Client: The target is N-acetyltransferase GCN5 from Enterobacteriaceae.

Target sequence: MTQPQTSSRSQADAGEDLSVLLPDREVRIAGESVTIREYTLQDALTLHALLAPVVEALASVTENAWASYDAVEAVLASQHDAVIPLVAHSISRSPAFVAGLSGSEGMTLMDWWWSVNRHFFMNAVIRRLVCRQVTASASAGSSRSSSGPAPLPED

Starting minibinder: DEEEEIERIVRLLQQVQKRIDKLERMRTKMKKALRRFEERAEENGDGDEEDKEKIERIRRIIRRLDRRLDREKDWFKKLLRRLREIVRRRR

Computed backbone of the complex, before any changes:
């Protein structure tokens, strides 16, 4: 059996993807060069209080199908109290820097931030959706154990 | 068994999510490239057949990415429905 060829045959495409990812992580915002970083496992744990309401809201708009960008944008806007410090953390700037951006610069930063971190959020959303489904099924199937801890409000 | 099937569905959801993310990133790059070529064509005058061909080629790529995105999003929806059905049968 010959060694399987991974995706090395599309090396030109892979090289282009790496080049675009690397330059696109740095954007110019308000005259500054800003680096947008993906959240790590440590961030998932230490920023949980900020992440949880955003993930909950994203899960609600993803409950039956992949959420449209308009729905994601509305969630990020409604969760601005958490989103602003989360964006600030991702770019190593203060929340005041993010909150003080012009509308056009802020929208540009938001679009790039979401593109860089969409995978992180949607992985958490999938886990949250699975949890909601399992919890809802347990409640519907067994009323004798309905006195558990106060569940999070869910639609 | 049902717990193994649930874990399988979760892995499939995560795989679809990864593919959607990759397709979205490619779509964003193509839209950015399209805008640059359209702006260049407007500034340099309309008549450059080479620019028109590049623009149309990029538009075809974007349409292909949109169709693949639609299929992946439909698959994501089907996996969510299947998860709900499996979980409902567990009671």

Consultant: The structures and binding effects described here may be plausible, but all are computed rather than measured.

Client: The first step changes the binder's isoleucine 20 to threonine. What happens?

Consultant: It comes out far behind the starting design in the prediction. Ile20, in the first helix, rests against the target's Trp66. With threonine the binder has no reliable placement, so its new contacts are unknown. A smaller side chain with a polar hydroxyl is probably a poor partner for that aromatic ring. Isoleucine stays.

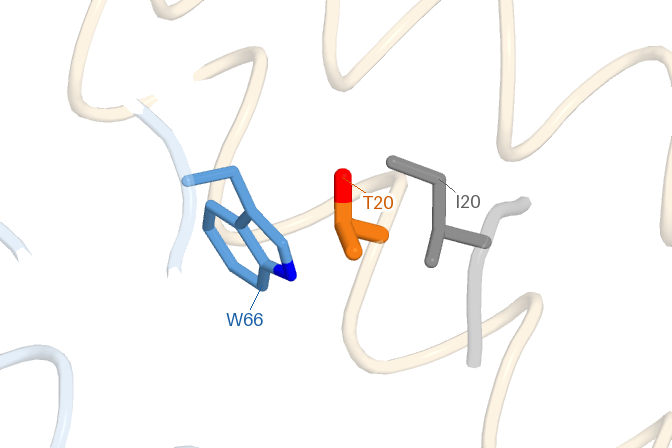
Isoleucine 20 to threonine, with the old side chain in gray, the new one in orange and the target's Trp66 in blue. Each close-up shows one of several predicted models, with close polar atoms joined by dashes; the description keeps to bonds found in a majority of the models.

Client: What about valine 87 to glycine, late in the binder's second helix?

Consultant: This is expected to help, and it gives the best design so far. Val87 lies against the target's Val134 and Ser137, with a backbone hydrogen bond to the latter, while glycine only grazes Gln133 and Ser137. The binder shifts, bringing its Ile6, Leu83 and Arg90 onto target Val134, although its Phe76 leaves target Ala65. The gain may come from this repositioning.

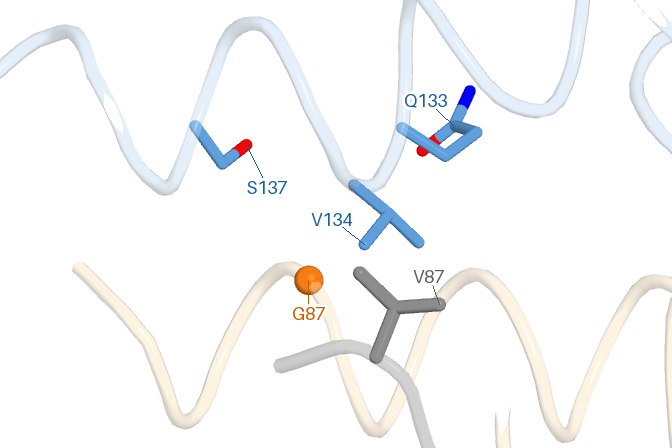
Valine 87 to glycine, with target Gln133, Val134 and Ser137.

Client: Keeping Gly87, what does aspartate 21 to serine do in the first helix?

Consultant: It comes out ahead in the prediction. Asp21 forms a salt bridge with target Arg118 and touches His119; serine keeps only the histidine contact. The binder moves, and its Gln14 now hydrogen bonds to the side chain and backbone of target Asn123. Meanwhile, binder Gln17 and Lys18 lose interactions with target His119, and binder Arg25 loses a hydrogen bond to target Ser115. The new arrangement apparently outweighs those losses. The best design so far now carries Ser21 and Gly87.

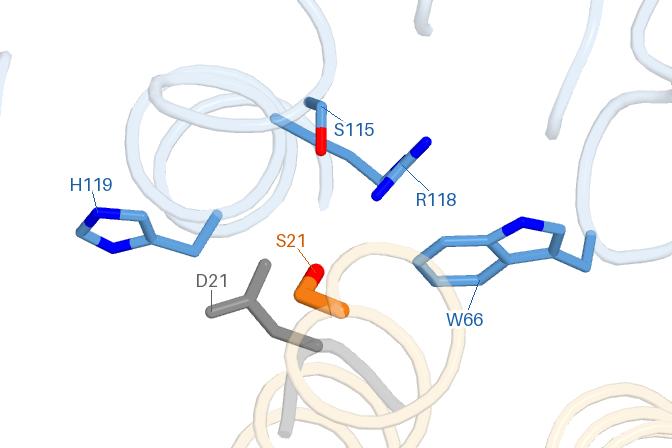
Aspartate 21 to serine, with target Trp66, Ser115, Arg118 and His119.

Client: On that design, how does isoleucine 58 to valine fare?

Consultant: It is predicted to be harmless, with no gain. Ile58 reaches from the second helix to target Leu18, and the shorter valine has no lasting contact. That interaction seems dispensable, but Ile58 stays.

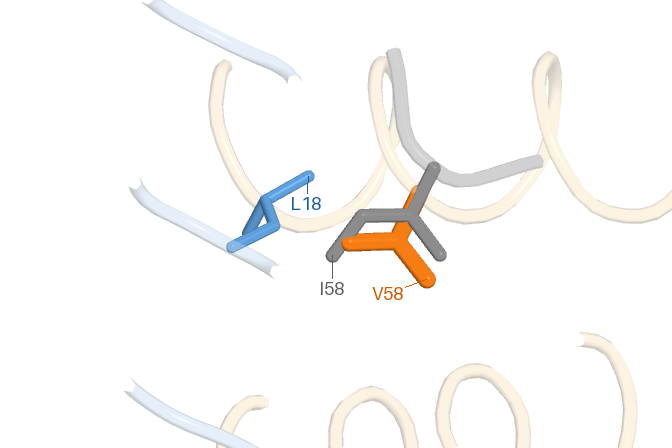
Isoleucine 58 to valine, with target Leu18.

Client: And the binder's arginine 84 to serine?

Consultant: The prediction is about level. From the second helix, Arg84 hydrogen bonds to target Asn64 and the backbone of Glu63, and leans on Gln133. Serine merely brushes Gln133. Those bonds may add little because water competes for exposed polar groups. Arg84 is retained.

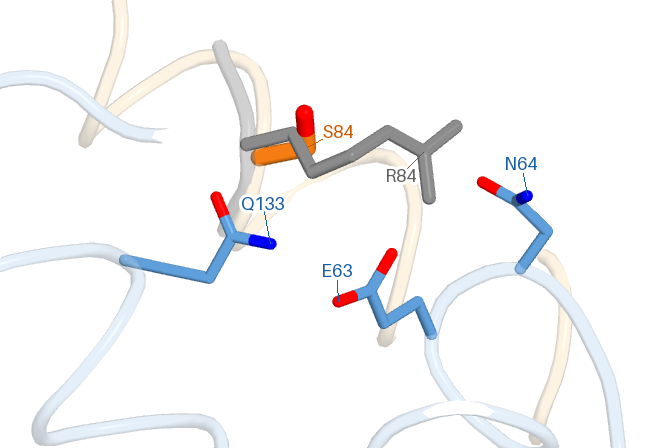
Arginine 84 to serine, with target Glu63, Asn64 and Gln133.

Client: Does arginine 68 to valine, in the same helix, matter?

Consultant: It is expected neither to help nor to hurt. Neither side chain holds a contact with the target, which fits the lack of change. The substitution is set aside.

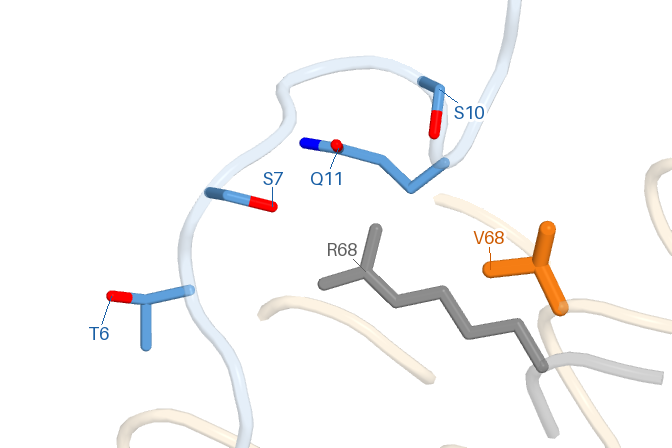
Arginine 68 to valine, with target Thr6, Ser7, Ser10 and Gln11.

Client: What of arginine 91 to methionine, at the binder's tail?

Consultant: It comes out even in the prediction, so Arg91 stays. Arginine skims target Gln133, and methionine skims Ser137. Elsewhere, binder Met26 and Arg64 gain contacts with target Gly15 and Gln11, while binder Ala33 loses target Leu22, with no evident net benefit.

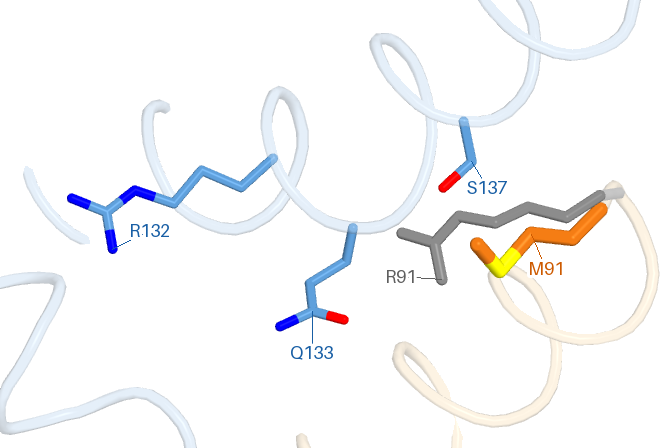
Arginine 91 to methionine, with target Arg132, Gln133 and Ser137.

Client: How about the binder's arginine 36 to glutamine?

Consultant: This step is predicted to be neutral and is not carried forward. Arg36, in the first helix, touches target Leu22, whereas the shorter, uncharged glutamine finds no regular partner. That contact appears to contribute little.

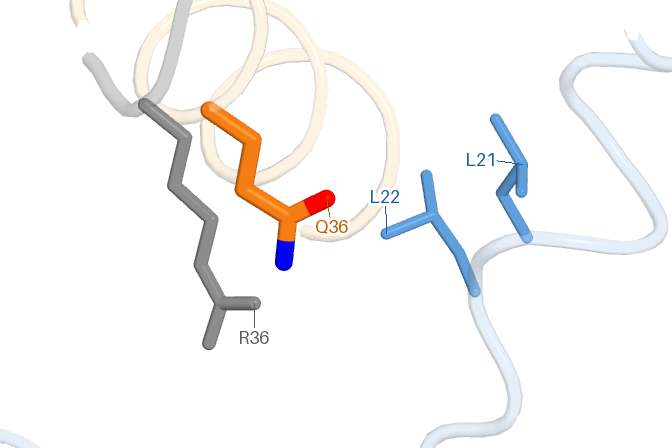
Arginine 36 to glutamine, with target Leu21 and Leu22.

Client: What happens with glutamate 24 to arginine, also in the first helix?

Consultant: It is expected to hurt badly. Glu24 sits against target Arg118, so the substitution puts a positive charge beside another positive charge. The binder shifts, its Gln14 loses the hydrogen bonds to target Asn123, and its Ser21 leaves target His119. Repulsion is the likely cause, with effects spreading along the helix. Glu24 stays.

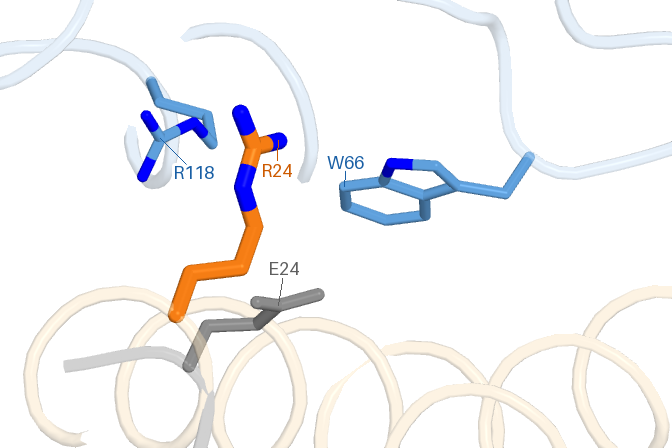
Glutamate 24 to arginine, with the old binder laid onto the new pose beside target Trp66 and Arg118.

Client: And lysine 73 to arginine, in the second helix?

Consultant: The prediction hardly moves. Both long, positive side chains lie against target Trp66. Binder Glu24 gains a hydrogen bond and contact with that tryptophan, plus a salt bridge to target Arg118. The contacts do not explain why these additions bring no advantage. Lys73 is kept.

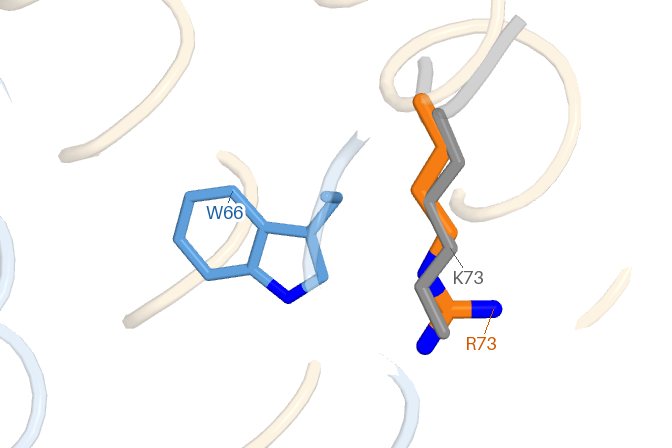
Lysine 73 to arginine, with target Trp66.

Client: What does the binder's leucine 80 to glutamate do?

Consultant: It is predicted to be very harmful. Leu80, in the second helix, nestles against the target's loop residues Asn64 and Ala65. Glutamate only grazes target Thr62 and Leu129. The binder moves, its Ile20 and Ser21 reaching target Arg118 and its Arg25 bonding to the backbone of target Val116, but its Gln14 lets go of target Asn123. A charged group probably cannot reproduce leucine's fit against the loop, and Leu80 stays.

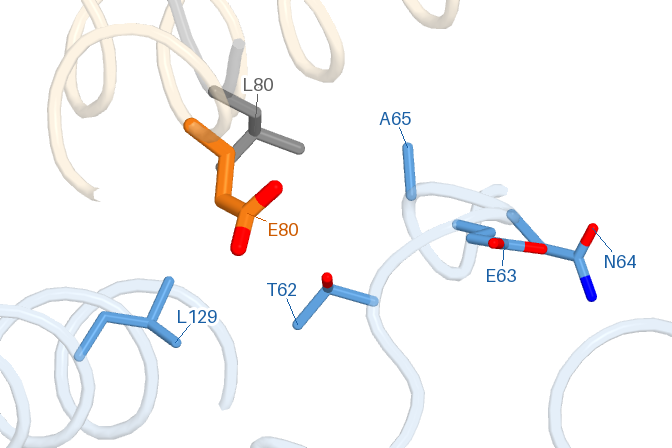
Leucine 80 to glutamate, with target Thr62, Asn64, Ala65 and Leu129.

Client: How does methionine 26 to leucine fare, in the first helix?

Consultant: No real change is expected. Met26 has no persistent target contact, and leucine comes just within reach of target Ser19. Exchanging these nonpolar residues leaves the interface much as it is, so Met26 remains.

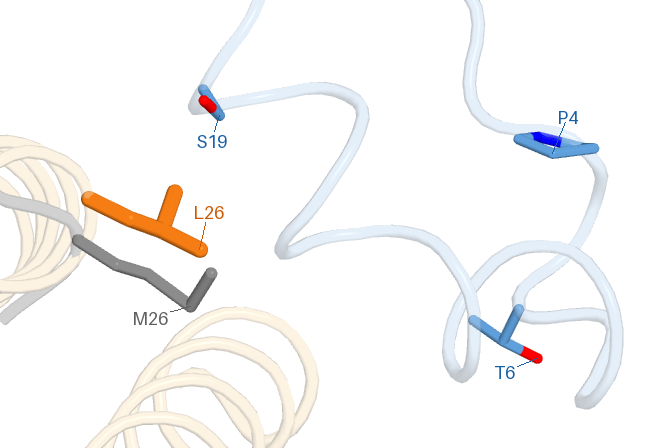
Methionine 26 to leucine, with target Pro4, Thr6 and Ser19.

Client: What about the binder's leucine 80 to alanine?

Consultant: It falls far behind the best design so far in the prediction and is dropped. Alanine loses leucine's contacts with target Asn64 and Ala65. As the binder shifts, its Leu83 meets target Leu129, and its Gln14 again parts from target Asn123. Alanine is uncharged, which suggests that losing leucine's nonpolar bulk is costly in itself.

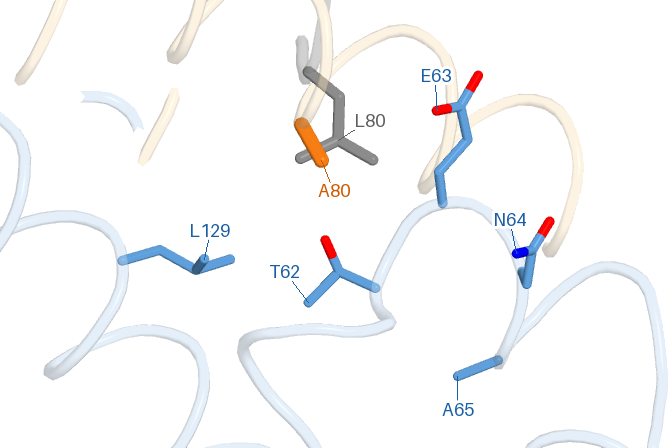
Leucine 80 to alanine, with target Thr62, Asn64, Ala65 and Leu129.

Client: And the binder's isoleucine 58 to methionine?

Consultant: This is predicted to be harmless, though no improvement, so Ile58 stays. Methionine, like valine, fails to keep the contact with target Leu18, further evidence that little depends on this position.

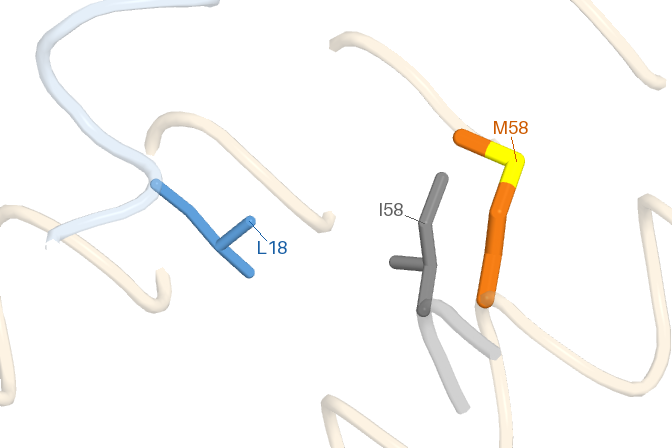
Isoleucine 58 to methionine, with target Leu18.

Client: What comes of the binder's arginine 84 to asparagine?

Consultant: It ties with the best design so far in the prediction. Asparagine keeps the hydrogen bond to the backbone of target Glu63 and trades the one to Asn64 for one to Gln133. Binder Gly87 also gains a backbone hydrogen bond to target Ser137. Arg84 stays, but the position seems to accept quite different polar residues.

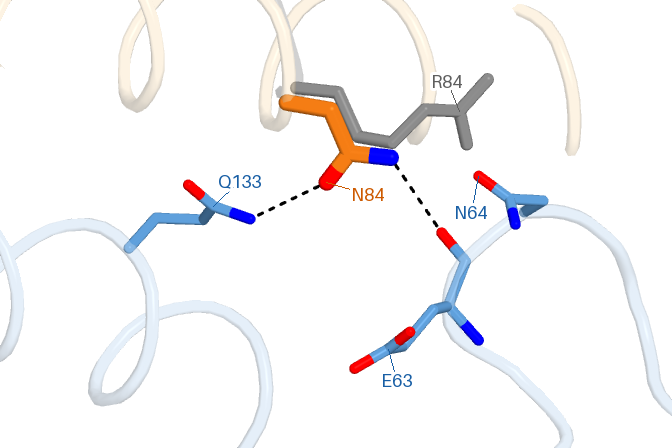
Arginine 84 to asparagine, with target Glu63, Asn64 and Gln133.

Client: How about the binder's isoleucine 20 to valine?

Consultant: It is expected to make little difference, and Ile20 is kept. Valine preserves the contact with target Trp66. Valine and threonine are similar in size and shape, but threonine has a hydroxyl in place of a methyl group. Their contrasting outcomes suggest that this spot needs nonpolar character more than isoleucine's extra carbon.

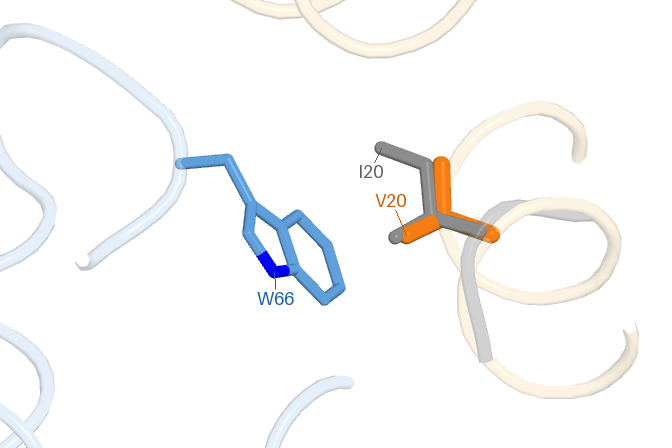
Isoleucine 20 to valine, with target Trp66.

Client: What if the binder goes from glycine 87 back to valine?

Consultant: The two come out about equal in the prediction, so Gly87 stays. Valine makes fuller contact with target Gln133 and a backbone hydrogen bond to Ser137, while binder Leu83 and Arg84 stop resting against target Gln133 and Asn64, respectively. Glycine's earlier advantage does not show with Ser21 present, so it may depend on the rest of the design.

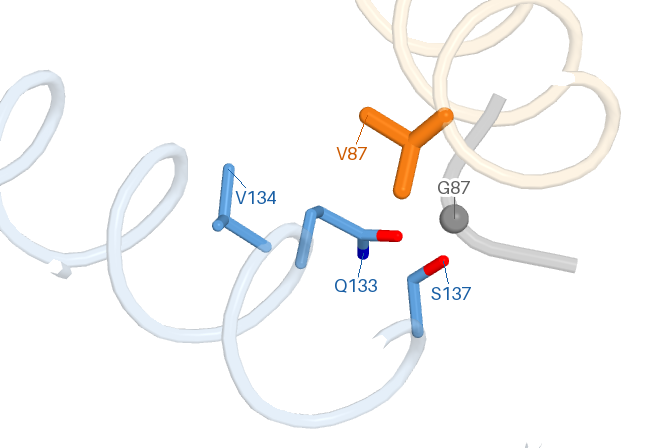
Glycine 87 to valine, with target Gln133, Val134 and Ser137.

Client: And the binder's leucine 80 to tyrosine?

Consultant: It is expected to hurt a great deal, and leucine stays. Tyrosine leaves target Asn64 and Ala65 for Thr62, Val125 and Leu129. The displaced binder gains contacts from its Gln17 to target His119 and its Leu83 to target Leu129, plus a salt bridge from its Glu24 to target Arg118. Yet binder Gln14 loses target Asn123, as with glutamate and alanine. Leucine's particular shape probably seats the whole binder.

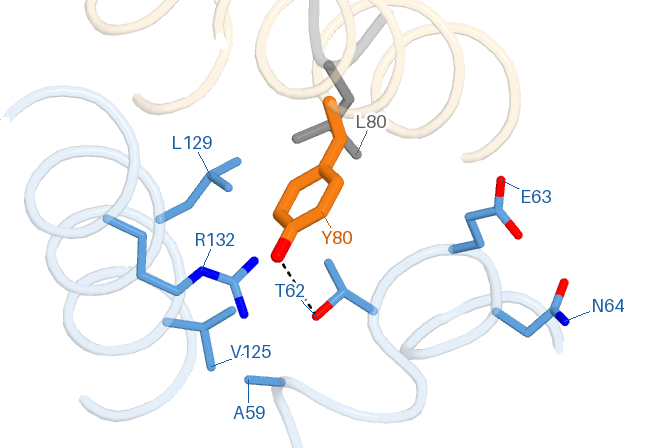
Leucine 80 to tyrosine, with target Thr62, Asn64, Val125 and Leu129.

Client: Which design is best overall?

Consultant: The one combining valine 87 to glycine with aspartate 21 to serine. It comes out far ahead of the start in the prediction, with a confidently modelled interface.

Its sequence: DEEEEIERIVRLLQQVQKRISKLERMRTKMKKALRRFEERAEENGDGDEEDKEKIERIRRIIRRLDRRLDREKDWFKKLLRRLREIGRRRR

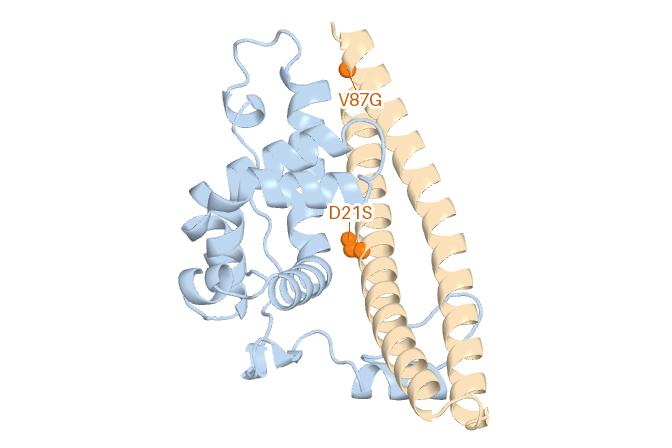
The final complex, with the target in pale blue, the binder in pale orange and the changed residues, Ser21 and Gly87, as orange spheres.

Client: So what does this target want from a binder?

Consultant: The predictions favor a nonpolar side chain, isoleucine or valine, at binder position 20 against target Trp66, and leucine at 80 against target Asn64 and Ala65. Near target Arg118 and His119, they favor glutamate over arginine at 24 and serine over aspartate at 21. Hydrogen bonds from binder Gln14 to target Asn123 accompany the preferred pose, though no step tests Gln14 directly. Binder Val10, Leu13, Gln17, Phe76 and Leu83, also untested, cover a surface including target Trp66, Ile126 and Val130.

Binder positions 26, 36, 58, 68, 73, 84 and 91 tolerate the substitutions tried, and 87 takes glycine or valine once Ser21 is present. The predictions argue against a polar residue at 20, a positive charge at 24, and a charged, tiny or bulky aromatic residue at 80, even when new contacts appear elsewhere.